# Mutations in an antibody Fv against an IclR helix-turn-helix domain-containing protein

Target, an IclR helix-turn-helix domain-containing protein from Oxalobacteraceae (residues unprefixed): MGTVEDYIFGSSGLHDRFFATTEILAKLVSSAPRSVSITQLEEATGRPAKELSKLCASLTRASLLRPDPQAPGRWLLTCEASMVTLEDVFRCVLAEHQGRSKSASKHPAERVPNDVDLLMMQAMIAINQSVFKHLRQFSLDRLKISAAGMFPTPRHTMQGAFAERAFDVAFT

Starting Fv (heavy chain H:, light chain L:, each numbered sequentially): VH: QVQLQQSGTELVMPGASVKMSCKASGYSIPFYLHHWVKQRPGQGLEWIGSINPFLDLISHNEKFKGKATLTVDESSSTAYMQLSSLTSEDSAVYFCSRGIGEEEDEDYWGQGTSVTVSS VL: DIVLTQSPAILSVSPGERVSFSCRASQNIFEILHWYQQRTNESPRLIIKYADELASGIPSRFSGSGSGTDFTLSINSVESEDIADYYCQQDFERTPTFGGGTKLELK

Co-folded model of the target and the binder:
Amino acid sequence: MGTVEDYIFGSSGLHDRFFATTEILAKLVSSAPRSVSITQLEEATGRPAKELSKLCASLTRASLLRPDPQAPGRWLLTCEASMVTLEDVFRCVLAEHQGRSKSASKHPAERVPNDVDLLMMQAMIAINQSVFKHLRQFSLDRLKISAAGMFPTPRHTMQGAFAERAFDVAFT
Amino acid sequence: QVQLQQSGTELVMPGASVKMSCKASGYSIPFYLHHWVKQRPGQGLEWIGSINPFLDLISHNEKFKGKATLTVDESSSTAYMQLSSLTSEDSAVYFCSRGIGEEEDEDYWGQGTSVTVSS
Amino acid sequence: DIVLTQSPAILSVSPGERVSFSCRASQNIFEILHWYQQRTNESPRLIIKYADELASGIPSRFSGSGSGTDFTLSINSVESEDIADYYCQQDFERTPTFGGGTKLELK
């Protein structure tokens, strides 16, 4: 039996990774500007060190974390917590998870879409857009605010929030 | 049936540029991190850079900044690498590969593109 | 950059023997170390991920171990199809690096 989160995000594996990744980032936000060790992550999350090291490597590949150059075995955020949203975190998780996307082979390229197919596609597009739109409203700096201040307040993100991420300005 | 098909052998002059392709089939190319790897004859493997458009991510080995330019064209399902200002040091086989995701048990590599820079 | 040092450069063994490949990292990389096989004129192929996890389709005679800085790839009974170059690779940090490789030969 799946949970409500399973239905919203499509699988329990994806939800668990999103939550675990967000827990890691929460510890980094609360500890900034100090880097965080694997032991501190174990204490904060209750997860095995091997799982945590793999997730940190994934976050490093996505340029959300970097190893501390002055303290091997510890990690730092690559930018200010206000510049990173739950959308950024979720995209990172999706990129690593998409290797299981066998559902792309279920799209009937050989079948002409009927009216039901088109209706369902429109609904799924709207749902996906809504998920990203809502996640975009939650920056990681909210993890420093009391529960009373965690309600989403519509904020215009500062101009260039994504443009200040290192890889947003990368050139080919 | 994931497959990466790379463009053919290039024989080029010093100082020129070359653009090689890596055509993907069996998956949606912008969602995956793709790596480019250099291998000189009789030598080991050297990472050049990686690209994932979904993450707005392009990263380079510092050695190849300014040398290699990575792009992806979703409409043709093709990743590209352009090498500029070629020298004899650039003569090598160049591989594209799809990186490891946490849920994947295997990787995928193109067959390689051989580049020879004539003197 | 993290330097991966592979030893020895060449392993010569008889069929059926056990062989071990060594990879040493210049700093702690936890378990974020992968092993690749490359046969002559072929592309590399993943054989072990995250130090000890066997990749899909790889025979069980291959195994991996290690963490931190010292890593080992083992083949418990070498077969002729195992003749190849073997590379370790880390992606613990943003710049992945490869070891220099170890060539496996049969006597």
């Amino acid at each position: 039996m799946g949970t409500v989160e399973d239905y919203i995000f499509g699988s329990s594996g994806l939800h668990d990774r999103f939550f675990a990744t967000t827990e890691i980032l929460a510890k980094l936000v609360s500890s900034a500007p100090r880097s965080v060790s694997i032991t501190q992550l174990e204490e904060a999350t209750g997860r095995p060190a091997k799982e945590l090291s793999k997730l940190c490597a994934s976050l490093t590949r996505a340029s959300l974390l970097r190893p501390d150059p002055q303290a091997p075995g510890r990690w730092l955020l690559t930018c200010e917590a206000s510049m990173v949203t739950l959308e950024d975190v979720f995209r990172c998780v999706l990129a690593e998870h998409q290797g299981r996307s066998k559902s792309a082979s279920k799209h009937p390229a050989e079948r002409v879409p009927n009216d039901v197919d088109l209706l369902m596609m429109q609904a799924m597009i709207a749902i996906n857009q809504s998920v990203f739109k809502h996640l975009r409203q939650f920056s990681l700096d909210r993890l420093k605010i009391s529960a009373a201040g965690m309600f989403p307040t519509p904020r215009h993100t500062m101009q260039g929030a994504f443009a200040e991420r290192a890889f947003d300005v990368a050139f080919t | 049936q994931v497959q990466l098909q790379q463009s053919g052998t290039e024989l080029v002059m010093p100082g020129a540029s070359v653009k090689m392709s890596c055509k993907a089939s069996g998956y949606s190319i912008p969602f995956y991190l793709h790596h480019w790897v250099k291998q000189r004859p009789g030598q080991g493997l050297e990472w050049i850079g990686s690209i994932n458009p979904f993450l707005d991510l392009i990263s380079h080995n510092e050695k190849f900044k300014g040398k290699a330019t990575l792009t992806v064209d979703e409409s043709s399902s093709t990743a590209y690498m352009q090498l500029s200002s070629l020298t004899s040091e650039d003569s090598a086989v160049y591989f594209c590969s799809r990186g490891i995701g946490e849920e994947e048990d295997e990787d995928y590599w193109g067959q390689g593109t051989s580049v020879t820079v004539s003197s | 950059d993290i330097v991966l040092t592979q030893s020895p450069a060449i392993l010569s063994v008889s069929p059926g023997e056990r062989v071990s490949f060594s990879c040493r990292a210049s700093q702690n990389i936890f378990e974020i170390l992968h092993w690749y096989q490359q046969r002559t004129n072929e592309s590399p192929r993943l054989i072990i991920k995250y130090a000890d996890e066997l990749a899909s389709g790889i025979p069980s005679r291959f195994s991996g171990s290690g963490s931190g800085t010292d890593f080992t790839l083992s083949i418990n009974s070498v077969e002729s199809e195992d003749i190849a170059d073997y590379y370790c690779q880390q992606d613990f940090e943003r710049t992945p690096t490869f070891g220099g490789g170890t060539k496996l030969e049969l006597k």

All structures and binding effects were computed rather than measured.

1. The first mutant carried H:Y32H/H:E104D. H:Y32 had lain against Q98 and hydrogen-bonded to its backbone, while H:E104 had touched G99. Set against the starting design, this variant was a stronger predicted binder and became the current lead. The new residues only grazed A95 and Q98, respectively. Elsewhere, H:E102 lost its backbone hydrogen bond with E96, while L:Y50 gained one to K50 and L:R94 hydrogen-bonded to S63, suggesting that the benefit came from a resettling of the Fv.

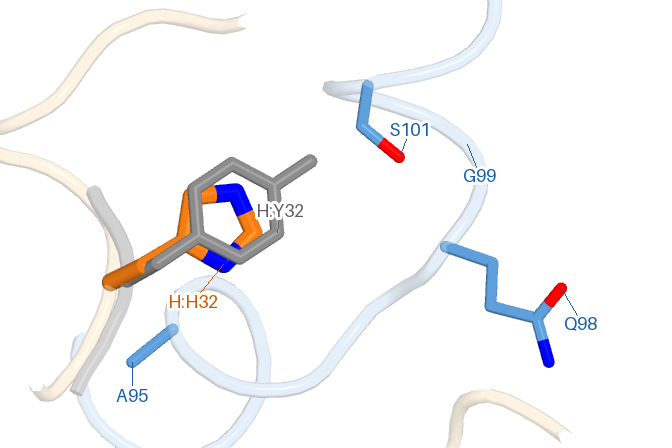
H:Y32H near A95, Q98 and G99, with the old side chain gray, the new one orange and target residues blue. Each close-up shows one of several predicted models, with close polar atoms joined by dashes; a bond that most other predictions lack is treated as absent in the text.

2. H:G101N added a side chain in CDR-H3, where glycine had brushed R61 and E96. The predicted hold on the target was essentially unchanged, and the mutation was not kept. The asparagine rested against E96, apparently to little effect.

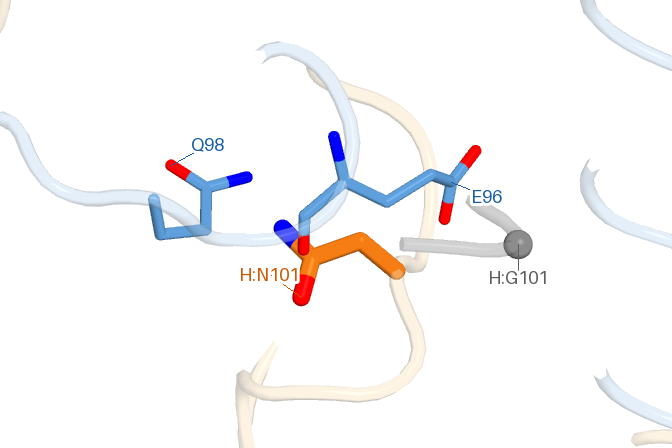
H:G101N near E96 and Q98, with the old binder superposed on the new pose.

3. H:E103L/L:D52Y replaced acids that had formed salt bridges with R17 and K50, respectively. The complex was predicted to be less stable, and the pair was dropped. H:L103 lay against H97 and R100, and L:Y52 against K50. Both bridges were gone, as were polar contacts from L:E31 to S53 and from L:Y50 and L:E53 to K50. Packing probably could not replace charge pairing on this basic surface.

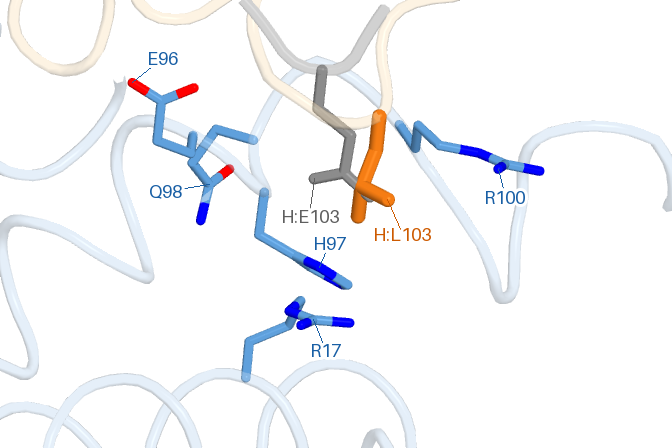
H:E103L near R17, H97 and R100.

4. H:E102L changed a CDR-H3 glutamate that had only skimmed R61 and E96. Predicted binding improved, and this mutant became the current lead. The leucine fitted against K54, S58 and E96, and its backbone hydrogen-bonded to E96. It probably helped by covering these helical residues while removing a negative charge near E96.

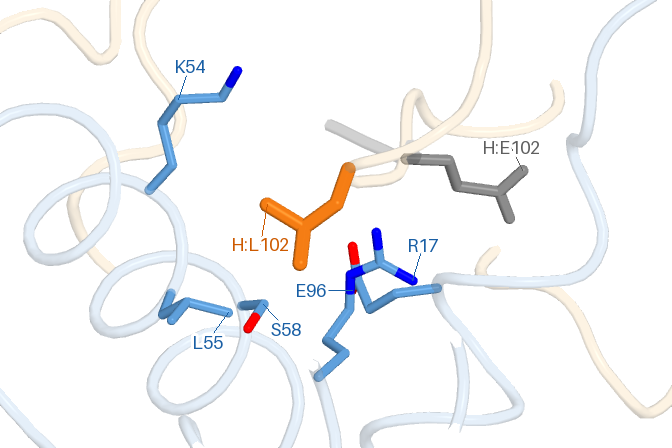
H:E102L near K54, S58 and E96, with the old binder superposed on the new pose.

5. In H:D104K/L:E31L/L:I32V, the old H:D104 had lacked a steady partner, L:E31 had touched K50 and hydrogen-bonded to S53, and L:I32 had contacted K54 and A57. The variant showed reduced predicted binding and was discarded. H:K104 bonded to the A95 backbone and L:L31 lay along K50 and K54, but the S53 bond disappeared and L:V32 retained only A57. The CDR-L1 losses may have outweighed the gains, although the mutations were not tested separately.

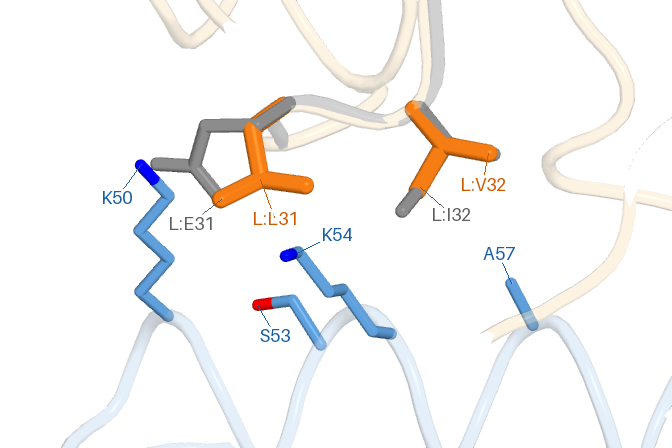
L:E31L/L:I32V near K50, S53, K54 and A57.

6. H:E103Y/L:E53Y/L:R94H replaced the acid paired with R17, the acid paired with K50 and K54, and an arginine grazing T60 and S63. Compared with the current lead, it was a far weaker predicted binder and was rejected. The Fv could not be placed reliably, leaving its new contacts unknown. Loss of charge pairing on both chains was a plausible cause.

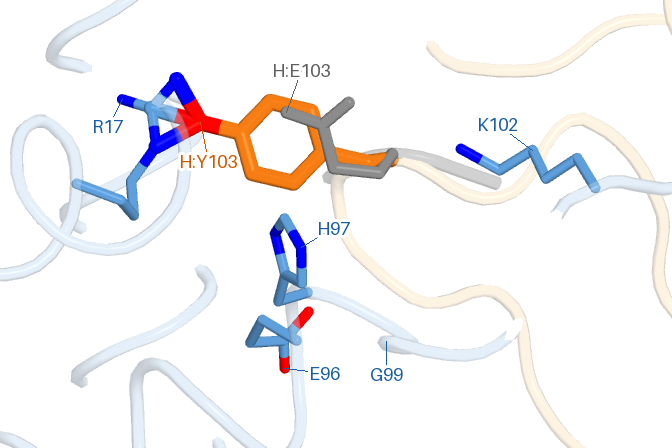
H:E103Y with R17, E96 and H97.

7. H:P30V/L:R94L altered a CDR-H1 proline with no persistent contact and the CDR-L3 arginine bordering T60 and S63. The modelled hold stayed about the same, and the current lead was retained. H:V30 also found no steady partner, and L:L94 only brushed T60, R61 and S63. Both positions appeared peripheral.

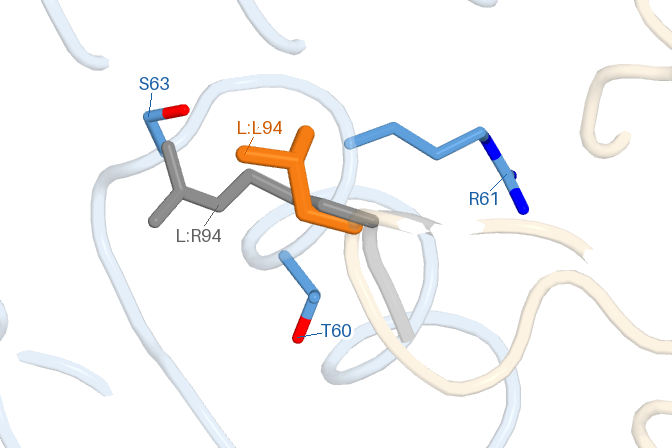
L:R94L near T60, R61 and S63.

8. H:D56N/H:R98S/L:E53P changed two heavy-chain residues without steady target contacts and the CDR-L2 glutamate bridging K50 and K54. The computed complex was far less stable, and the set was dropped. No dependable binding geometry emerged. Proline removed the charge and may have distorted CDR-L2, although the heavy-chain mutations could also have disturbed their loops.

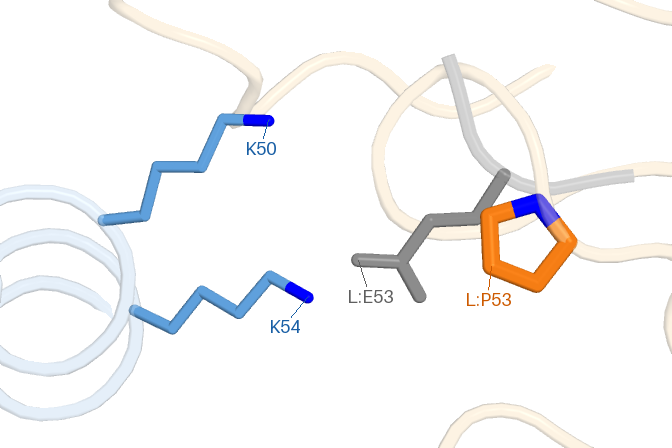
L:E53P with K50 and K54.

9. H:L102D put an acid where leucine had contacted K54, S58 and E96. Predicted binding weakened relative to the current lead, so leucine stayed. The aspartate formed salt bridges with R17 and R61 and a hydrogen bond to S58. However, it gave up the K54 packing and sat near the like charge of E96, and L:Y50 lost a hydrogen bond to R61. These costs apparently exceeded the value of the new bridges.

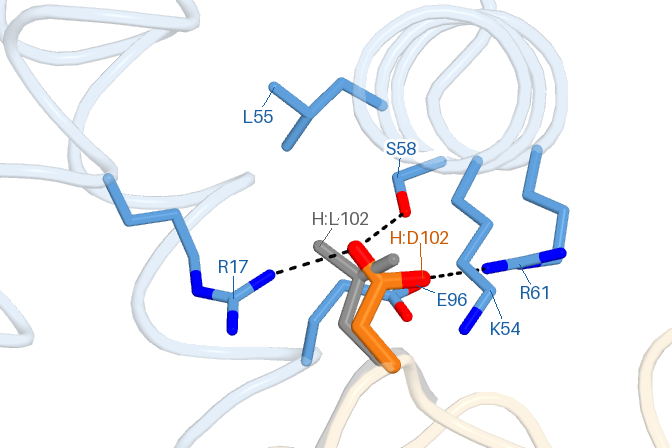
H:L102D near R17, K54, S58, R61 and E96.

10. H:E103D/L:E31F/L:D91E altered the acids paired with R17 (H:E103) and R61 (L:D91), along with the glutamate contacting K50 and S53. The variant showed much the same predicted binding and was not adopted. Both salt bridges survived, suggesting that charge mattered more than length. H:D103 added a hydrogen bond to H97, whereas L:F31 kept K50 but lost the S53 bond, and L:E93 slipped off P67.

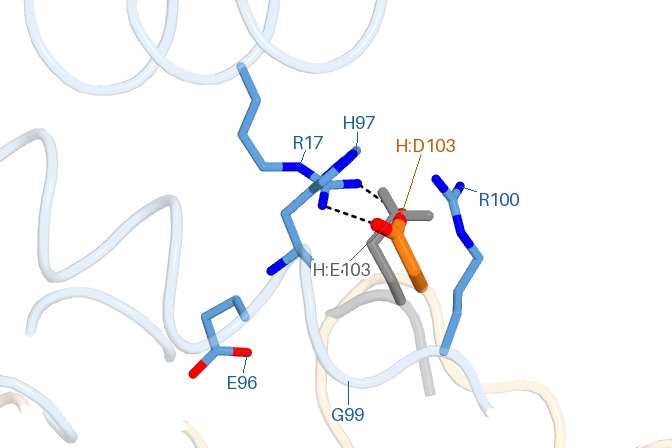
H:E103D near R17 and H97.

11. In H:L33Q/H:G101T/L:F92Y, the old H:L33 had rested on R61, H:G101 had skimmed R61 and E96, and L:F92 had lain against P67 and W75. This variant was a stronger predicted binder than the current lead and replaced it. H:T101 contacted E96 and hydrogen-bonded to its backbone, while L:Y92 kept the ring contacts and bonded to the G73 backbone. H:Q33 only grazed R61. Elsewhere, H:L57 reached S63, L:E53 lost its K50 bridge and L:E93 loosened from P67. The added hydroxyl groups offered a likely explanation, but no mutation could be credited alone.

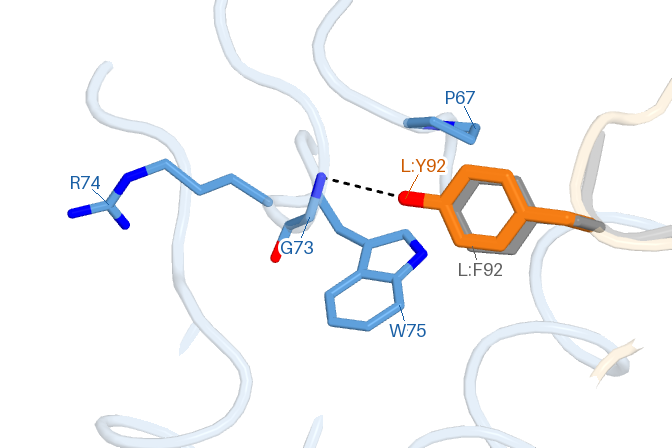
L:F92Y near P67, G73 and W75.

12. H:E103D/L:D91E/L:E93D resized acids that had, respectively, engaged R17 and H97, paired with R61, and brushed T60 and P67. The predicted hold was about the same, and the current lead stood. Both bridges persisted, H:D103 hydrogen-bonded to H97 and the Q98 backbone, and L:D93 settled against P67. With the charges conserved, the extra contacts seemed to add little.

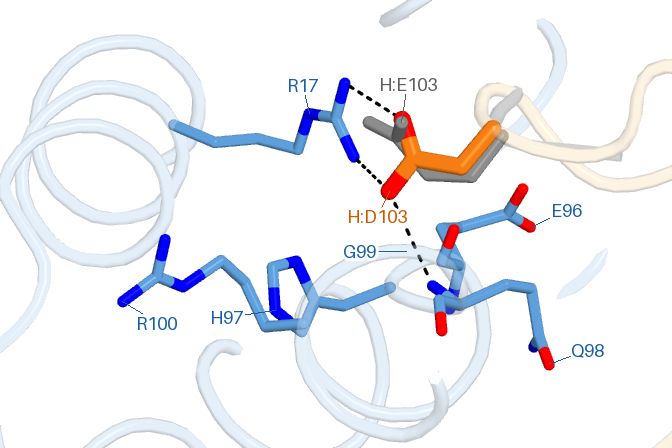
H:E103D near R17, H97 and Q98.

13. H:T101S/H:L102D changed neighbours that had both hydrogen-bonded to E96, the leucine also covering K54 and S58. The complex was predicted to be less stable, and neither was kept. Serine preserved the threonine's contacts. Aspartate paired with R17 and bonded to S58, but again left K54 and placed its charge beside E96. Given mutant 9, it was the likelier cause.

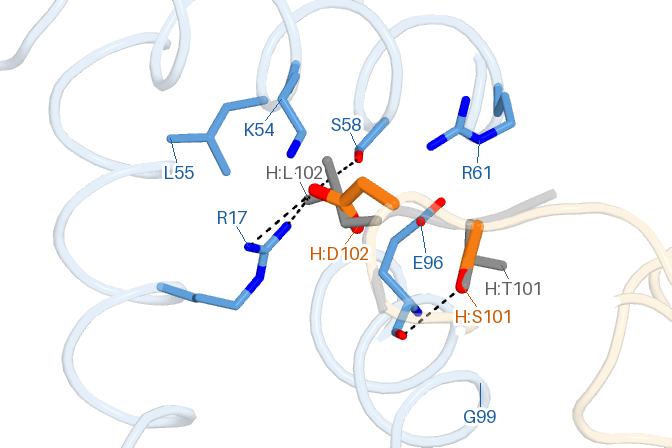
H:T101S/H:L102D near R17, K54, S58 and E96.

14. H:F31M/H:D56G replaced a phenylalanine grazing A95 and an aspartate with no lasting contact. Predicted binding was comparable to that of the current lead, which was retained. H:M31 lay against L94, H:G56 remained unengaged, and L:Y50 and L:E53 regained polar contacts with K50. The contacts did not explain the lack of improvement.

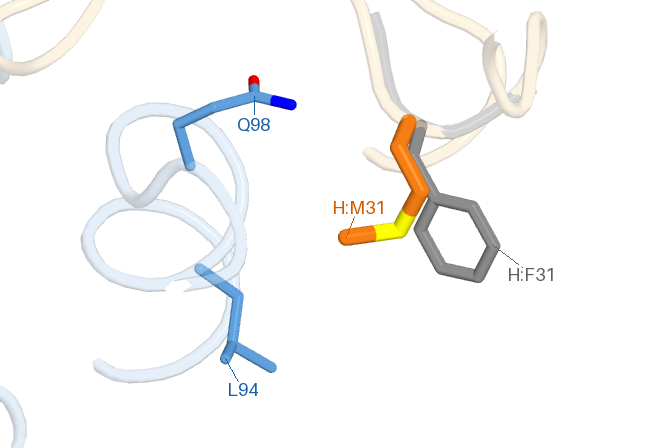
H:F31M near L94 and Q98.

15. H:I100L/L:D91E changed an isoleucine that had brushed R61 and the aspartate paired with it. The variant showed essentially unchanged predicted binding and was set aside. Each new residue played its predecessor's role, as might be expected of conservative exchanges. Bridges from H:E103 to R100 and L:E53 to K50 appeared, perhaps offset by loss of the L:Y50 bond to R61.

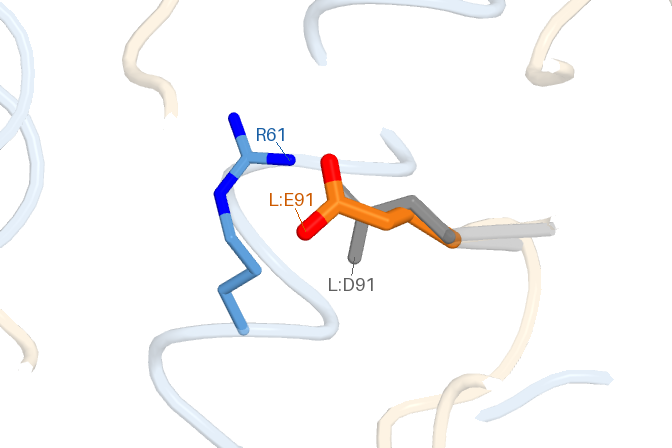
L:D91E beside R61.

16. H:L57V shortened a CDR-H2 side chain lying against A62 and S63. The variant was a roughly equivalent predicted binder and was not carried forward. Valine kept only A62, while L:R94 settled against S63, possibly compensating.

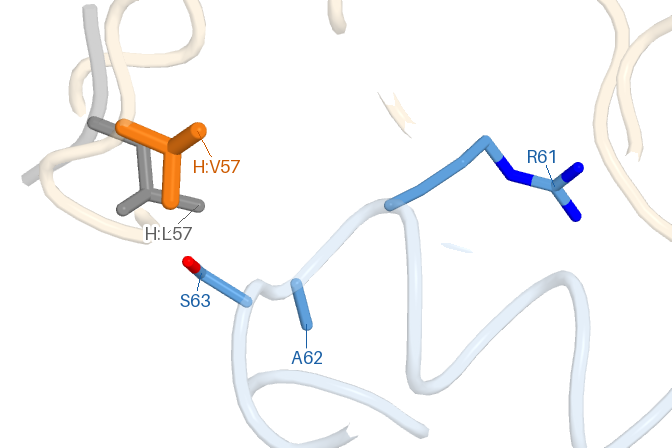
H:L57V near R61, A62 and S63.

The best design was mutant 11, which accumulated H:Y32H/H:L33Q/H:G101T/H:E102L/H:E104D/L:F92Y. It was predicted to bind far better than the starting Fv, with a confidently modelled interface.

Final Fv: VH: QVQLQQSGTELVMPGASVKMSCKASGYSIPFHQHHWVKQRPGQGLEWIGSINPFLDLISHNEKFKGKATLTVDESSSTAYMQLSSLTSEDSAVYFCSRGITLEDDEDYWGQGTSVTVSS VL: DIVLTQSPAILSVSPGERVSFSCRASQNIFEILHWYQQRTNESPRLIIKYADELASGIPSRFSGSGSGTDFTLSINSVESEDIADYYCQQDYERTPTFGGGTKLELK

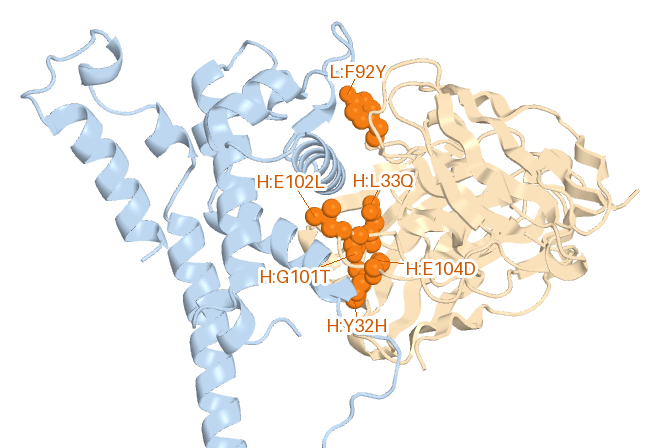
The final complex, with the target pale blue, the binder pale orange and side chains differing from the start as orange spheres.

Overall, the predictions favored acids facing the target's basic residues: H:103 at R17, L:52 at K50, L:53 at K54 and L:91 at R61. Either aspartate or glutamate served at H:103 and L:91. Beside E96 they favored leucine at H:102, the only gain traced to a single mutation. Hydroxyl-bearing residues at H:101 and L:92, bonding to the target backbone, were favored as part of a combination. H:F54 and H:L55 near R91, and L:F30 near I38 and W75, supplied hydrophobic packing but were never varied.

The predictions disfavored an acid at H:102, even one that made new salt bridges. They also disfavored the combinations that removed the charges at H:103, L:52 or L:53, and the one that joined a smaller L:32 and a nonpolar L:31 with lysine at H:104.